# Designing a minibinder against tRNA (guanine-N(7)-)-methyltransferase

The target is tRNA (guanine-N(7)-)-methyltransferase from Defluviitalea.

Target sequence: MRLRKKKGVEELLTEFPNVITNANEYKGHWGELFLNNHPIHLEIGMGRGGFLTALSKKNPEVNYIGMERVATLVYDAVTRLGDYKPEHLKFIWNNAHNIEEIFAPSEIDRIYLNFSDPWPKQRHVKKRLTHRGFLEKYEEILKPQGEIHFKTDNEGLFLFSLEELKEKNWILKNITYDLHKDHNEDNVMTEYEKRFIAQGKKIFRLEAVSPKKQEAL

Starting binder: RRRNFSPRQFRMPRALLDEFQIVNDAFQEFEDDTDPGAPGAAERVAQYEAQLDAISAQIQAVMRM

Predicted complex (target, then binder):
């Protein structure tokens, strides 16, 4: 998953105040950017921003950051906001491999992984957002007791993710193999998810608590 | 309340971003399926990078209009 930053794309995206193109400069200072001490939730692979946009309307006392590597999706996300320009919702055009350059240790309260690419070929296993290499990065940037909330339509990816989370000592909870049959009323659906459910297909979901130890003082 | 984004600002840059993404997806597929040391691989990479640079320059030109 290589992000090819090109000057023209960066300049275009900079025209939108909800897009942060210099995200690495806010490492350790995201609370200052938001001007509050509210929890910070990060979605990796936000797509066109529908999930976080819905959450930002529902939870004004949470700061949301959406990260997406595909420039057209970031463009769509910010243009779809229309008149809705919240101070507590920001989008980043960047690669998940760089999250430790963007976020300080213990800066993030929760991570969402919604319908991430399964990368089914074995040679691509390190690209999966639940691969142990990524889990180590998530542990670093999450606060102690911080969580990953993960949902997918891909059973193979879900089973892989369960094993990776166990291997890295994450505490699993609220595991479901059919989210909508289990009647999860707090679930905020993506546009993709709505179409997928209309086809009668299953969605797998879990929550994972970070093994990060509380720092002394 | 559609004054936040003009039709001209929306149409032209979006089309160029679509072209950018098409090239980038093809480039990623090439890299996923090709050993970096394979014969001709470096030349193909350079061709993809040149295409992305050209589209980026077109976006800059549109924004200056």
């Amino acid at each position: 998953m290589r992000l090819r930053k090109k000057k023209g794309v960066e300049e275009l995206l900079t025209e939108f105040p909800n897009v942060i193109t210099n995200a690495n400069e806010y490492k350790g200072h995201w609370g200052e950017l938001f001007l509050n001490n509210h929890p910070i939730h990060l979605e990796i692979g936000m797509g066109r921003g529908g999930f976080l946009t819905a959450l930002s309307k529902k939870n004004p006392e949470v700061n949301y950051i959406g990260m997406e590597r595909v420039a057209t999706l970031v463009y769509d996300a910010v243009t779809r906001l229309g008149d809705y320009k919240p101070e507590h919702l920001k989008f980043i055009w960047n690669n998940a491999h760089n999250i430790e350059e963007i976020f300080a240790p213990s800066e993030i309260d929760r991570i969402y992984l919604n319908f991430s690419d399964p990368w089914p070929k074995q040679r691509h296993v390190k690209k999966r957002l639940t691969h142990r290499g990524f889990l180590e990065k998530y542990e670093e940037i999450l606060k102690p007791q911080g969580e990953i909330h993960f949902k997918t339509d891909n059973e193979g990816l879900f089973l892989f993710s369960l094993e990776e989370l166990k291997e890295k000592n994450w505490i699993l909870k609220n595991i479901t193999y059919d989210l909508h049959k289990d009647h999860n009323e707090d679930n905020v659906m993506t546009e993709y998810e709505k179409r997928f459910i209309a086809q009668g297909k299953k969605i797998f979901r879990l929550e994972a608590v970070s093994p990060k130890k509380q720092e002394a003082l | 309340r559609r004054r936040n984004f003009s039709p001209r600002q929306f149409r032209m840059p979006r089309a160029l971003l679509d072209e950018f993404q098409i090239v980038n997806d093809a480039f990623q597929e090439f890299e996923d399926d090709t050993d970096p040391g394979a014969p001709g691989a470096a030349e193909r990479v350079a061709q993809y990078e040149a295409q992305l640079d050209a589209i980026s320059a077109q976006i800059q030109a549109v924004m200056r209009m």

All structures and shifts in binding here are predictions, not measurements.

## The target face around Val9 and Tyr75

The first step changes binder Leu17 to Tyr, and predicted binding is sharply reduced. Leu17, on the binder's first helix, nestles among target Val9, Leu12, Ala71, Thr72 and Tyr75. With tyrosine, the binder cannot be placed reliably, perhaps because the ring is too bulky for this largely nonpolar pocket. The starting design remains the baseline, the best so far and the one each step builds on.

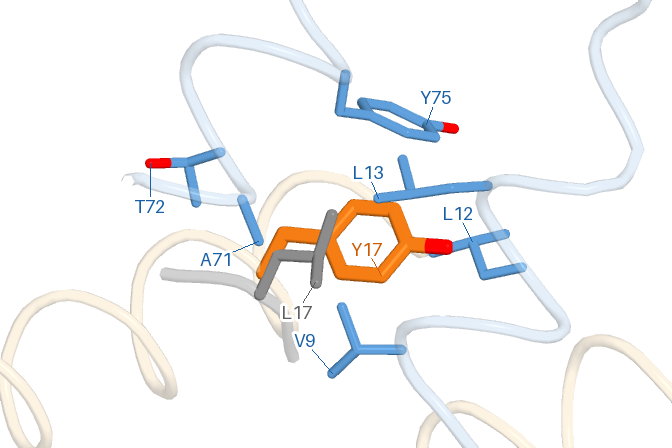
Leu17 to Tyr, overlaid on the earlier pose, with the old side chain gray, the new one orange, and target residues including Val9, Leu12 and Tyr75 blue. These views use one predicted model apiece and draw its polar contacts as dashes; the description keeps to bonds found in a majority of the models.

On the second helix, changing binder Gln60 to Tyr decreases predicted affinity. The glutamine lies against target Gly8 and hydrogen-bonds to target Glu11, while the variant has no dependable modelled position. A slim, flexible amide may suit this spot better than a rigid ring, and Gln60 stays.

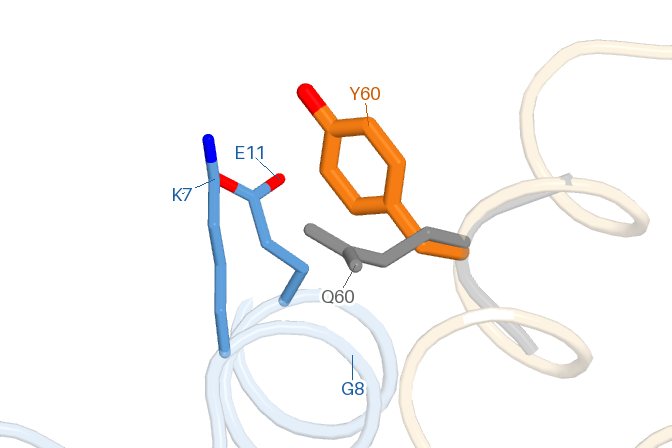
Gln60 to Tyr, beside target Lys7, Gly8 and Glu11.

Changing binder Phe10 to Met improves predicted binding. The phenylalanine, early in the first helix, rests on target Tyr75 and Thr79. Methionine keeps the Thr79 contact, reaches target Phe16 and hydrogen-bonds through its backbone to Tyr75. Its flexible nonpolar chain probably follows this surface more easily. Met10 enters the baseline.

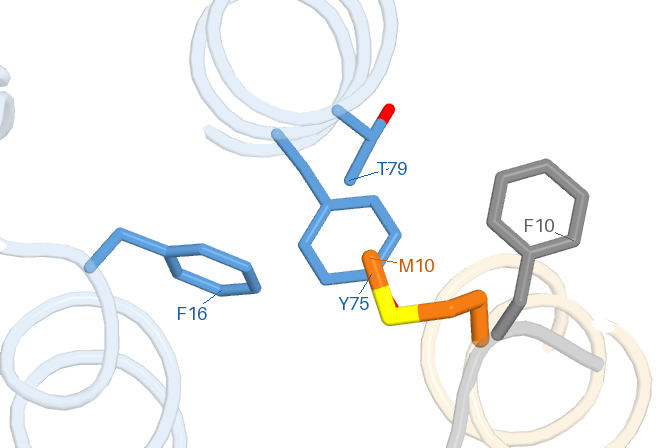
Phe10 to Met, with target Phe16, Tyr75 and Thr79.

Binder Phe20 to Pro scores far below the new baseline. The ring lies against target Lys6 and Val9, and with proline no trustworthy complex emerges. Proline removes the aromatic surface and also tends to disrupt a helix, so either effect could be responsible. The change is dropped.

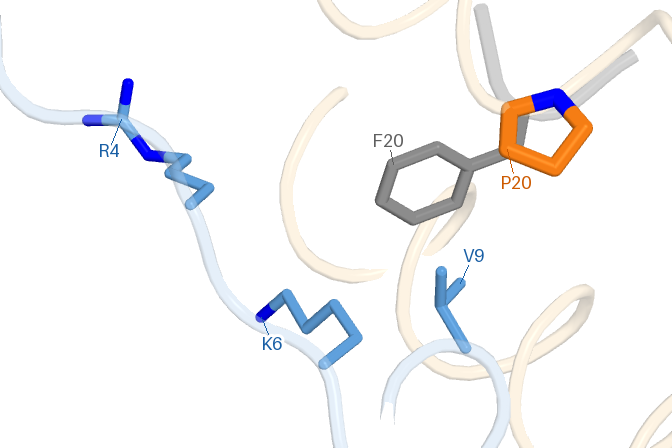
Phe20 to Pro, overlaid on the earlier pose, near target Arg4, Lys6 and Val9.

## The target's basic N-terminal stretch

Changing binder Phe27 to His leaves predicted binding essentially unchanged. Both rings sit against target Arg4, and histidine adds a hydrogen bond to it. Elsewhere, binder Asn24 bonds to Arg4, binder Met10 leans on target Tyr75, and the backbone of binder Asp18 bonds to target Thr72. These additions bring no clear benefit, so the baseline keeps Phe27.

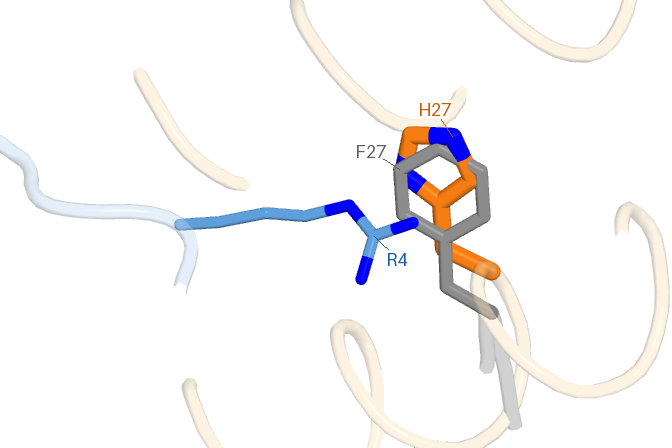
Phe27 to His, next to target Arg4.

Binder Ser56 to Ala is predicted to be harmful. This second-helix serine hydrogen-bonds to the backbone of target Gly8. Alanine has no hydroxyl and instead touches target Lys6. A salt bridge appears between binder Asp33 and target Arg123, but apparently does not make up for the lost bond. Ser56 is retained.

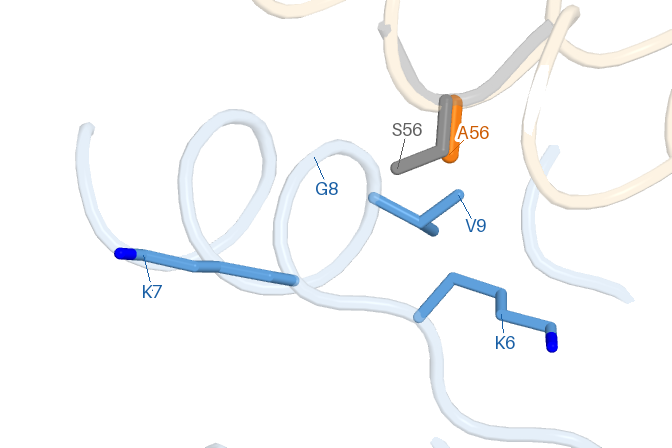
Ser56 to Ala, alongside target Lys6, Lys7, Gly8 and Val9.

One turn away, binder Leu52 to Gln ranks about level with the baseline. Leucine contacts target Arg4 and Lys6, whereas glutamine contacts only Lys6, and binder Glu49 loses its salt bridge to that lysine. Meanwhile, binder Met10 settles against target Tyr75 and binder Asp33 pairs with target Arg123. The gains and losses may cancel, and Leu52 stays.

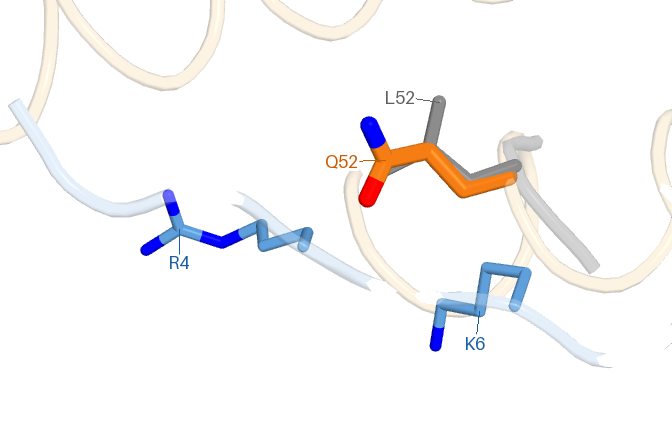
Leu52 to Gln, with target Arg4 and Lys6.

When binder Glu31 changes to Ile, predicted affinity decreases steeply. The glutamate, late in the first helix, forms a salt bridge with target Arg4, and the variant's placement is uncertain. Isoleucine cannot pair with a positive charge, which likely explains the loss. The baseline keeps Glu31.

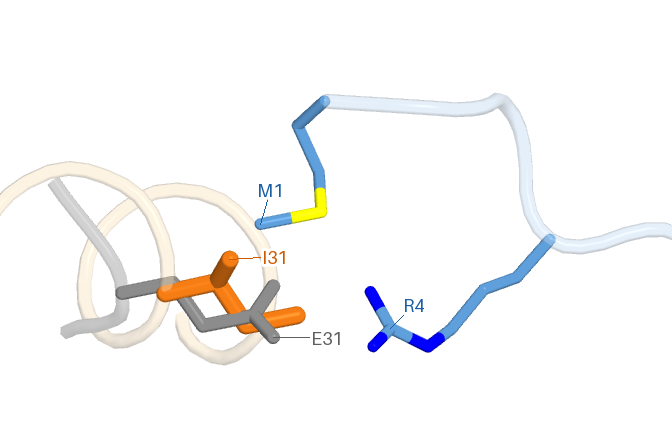
Glu31 to Ile, overlaid on the earlier pose, near target Met1 and Arg4.

## The middle of the binder's first helix

The next step changes binder Leu17 to Glu, which ranks far worse. In the baseline, leucine fills the pocket between target Val9, Leu12, Ala71, Thr72 and Tyr75, with a hydrogen bond from its backbone to Thr72. The glutamate version finds no convincing fit, plausibly because burying a charge among these residues is costly. It is discarded.

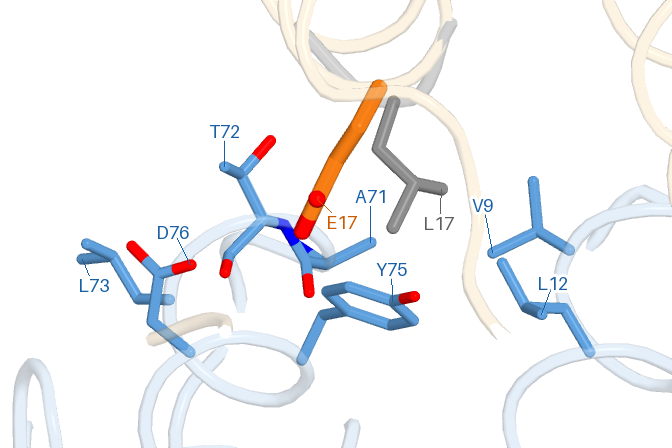
Leu17 to Glu, overlaid on the earlier pose, among target Val9, Leu12, Ala71, Thr72 and Tyr75.

Binder Gln28 to Glu increases predicted affinity. Both side chains touch target Met1, but glutamate also forms a salt bridge with target Arg69. The two are nearly the same shape, so the gain probably comes from placing a negative charge beside a positive one. Glu28 is carried forward with Met10.

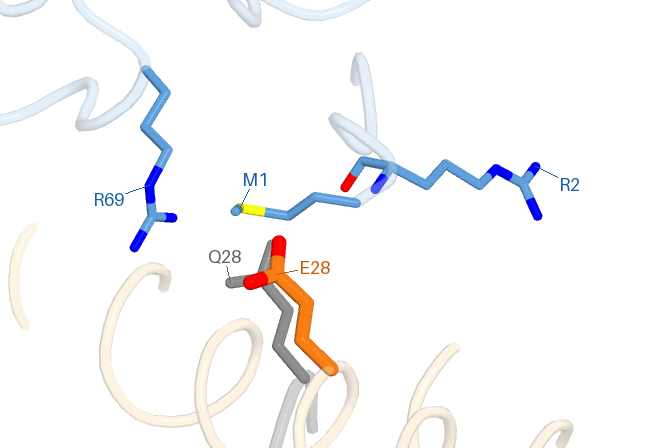
Gln28 to Glu, with target Met1, Arg2 and Arg69.

Changing binder Leu17 to Ala greatly reduces predicted binding. Where leucine fills the pocket, alanine only grazes target Leu12 and Thr72, and the binder shifts. Binder Met10 loses its backbone bond to target Tyr75, and binder Pro13 leaves target Leu12. Binder Arg14 also moves away from the like-charged target Arg48, without rescuing the design. Taken with tyrosine and glutamate, this suggests the pocket needs a nonpolar side chain of about leucine's size. Leu17 stays.

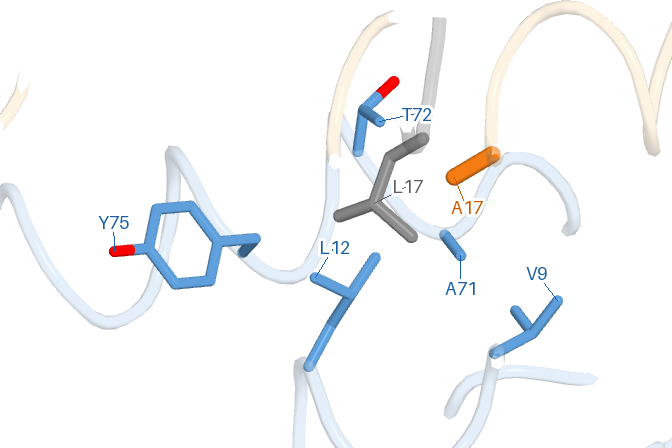
Leu17 to Ala, among target Val9, Leu12, Ala71, Thr72 and Tyr75.

Binder Asn24 to Gln is predicted to be helpful. Asparagine only brushes target Arg4 and Arg69, whereas glutamine hydrogen-bonds to the backbone of Arg4. The extra methylene seems to give the amide the reach it needs. New contacts also appear nearby, with binder Phe20, Glu49 and Ser56 resting against target Trp93, Arg4 and Lys6, respectively. Gln24 joins the baseline.

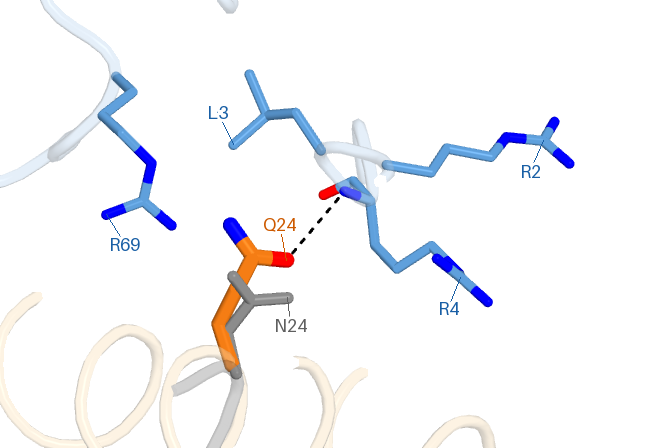
Asn24 to Gln, near target Arg2, Leu3, Arg4 and Arg69.

With binder Phe20 changed to Gln, the design scores far below the baseline. The ring now sits among target Lys6, Val9 and Trp93, and without it the binding arrangement is unresolved. Unlike proline, glutamine is comfortable in a helix, so the two results together point to the lost hydrophobic ring as a shared cause. Phe20 is kept.

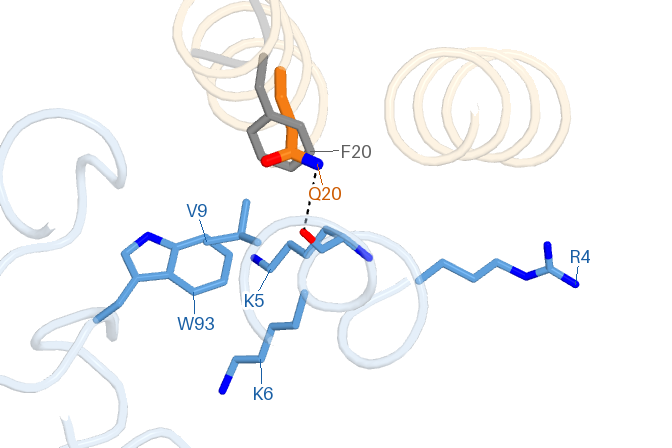
Phe20 to Gln, with target residues including Lys6, Val9 and Trp93.

## The surfaces at target Arg4 and Leu12

On the second helix, binder Glu49 to Trp is predicted to be very harmful. Glutamate lies along target Arg4 and forms salt bridges with it and target Lys6. Tryptophan still touches both but offers no negative charge, which suggests that bulk cannot replace charge pairing here. Glu49 remains.

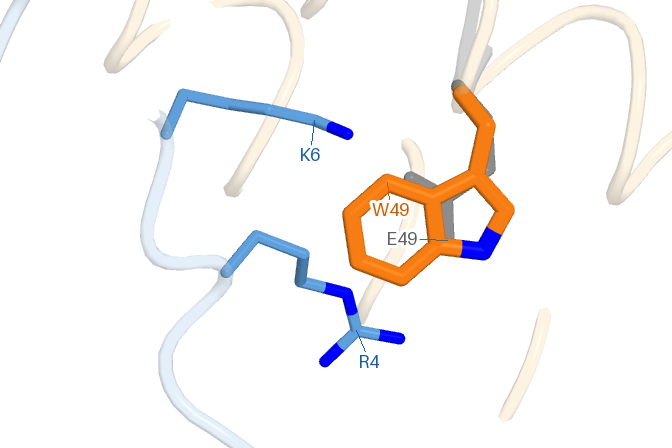
Glu49 to Trp, beside target Arg4 and Lys6.

The next step combines binder Pro13 to Phe with Phe27 to Leu, and the pair scores above the baseline. Proline contacts target Leu12, while Phe13 spans Leu12 and target Tyr75. Leu27 rests on target Arg4 as the old ring does, and binder Asp25 loses a salt bridge to target Arg69. Broader hydrophobic coverage at position 13 is one possible explanation, but neither change is tested alone, so neither can take the credit. Both are kept.

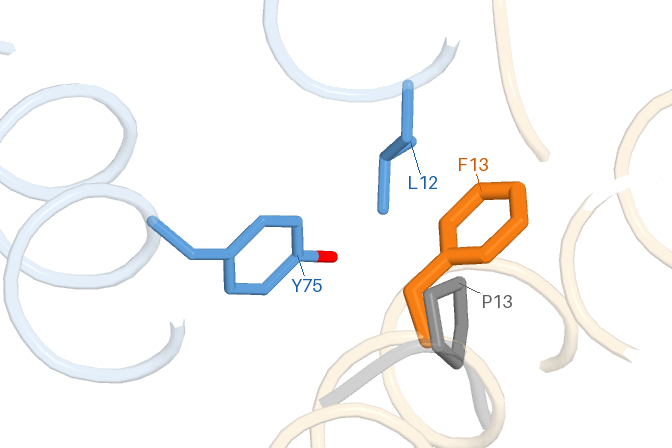
Pro13 to Phe, with target Leu12 and Tyr75.

## The interface as a whole

The best design combines Phe10 to Met, Pro13 to Phe, Asn24 to Gln, Phe27 to Leu and Gln28 to Glu. It ranks far better than the starting binder, and its interface is predicted with confidence.

Final binder: RRRNFSPRQMRMFRALLDEFQIVQDALEEFEDDTDPGAPGAAERVAQYEAQLDAISAQIQAVMRM

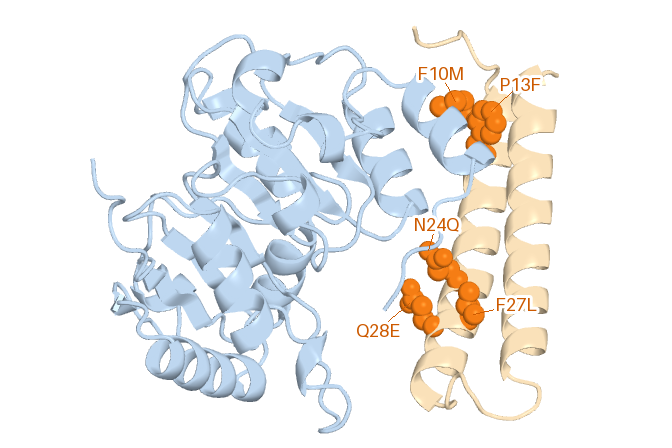
The final complex, with the target pale blue, the binder pale orange, and side chains that differ from the start as orange spheres.

Against this target, the predictions favor hydrophobic anchors on the binder's first helix: leucine at 17 in the pocket bounded by target Val9, Leu12 and Tyr75, and phenylalanine at 20 against target Lys6, Val9 and Trp93. Binder Met10 extends this patch toward target Phe16. Binder Phe13 also lies on it, though it is supported only together with Leu27.

Around the target's basic loops, the predictions favor acidic binder residues: Glu31 for target Arg4, Glu49 for target Arg4 and Lys6, and Glu28 for target Arg69. They also favor polar groups with suitable reach, namely binder Gln24 and Ser56 for the target backbone and binder Gln60 for target Glu11. Binder positions 27 and 52 appear more tolerant.

The changes to avoid, by these predictions, are shrinking, enlarging or charging binder Leu17, replacing the Phe20 ring with proline or a polar chain, and trading the salt bridges and hydrogen bonds above for hydrophobic contact alone.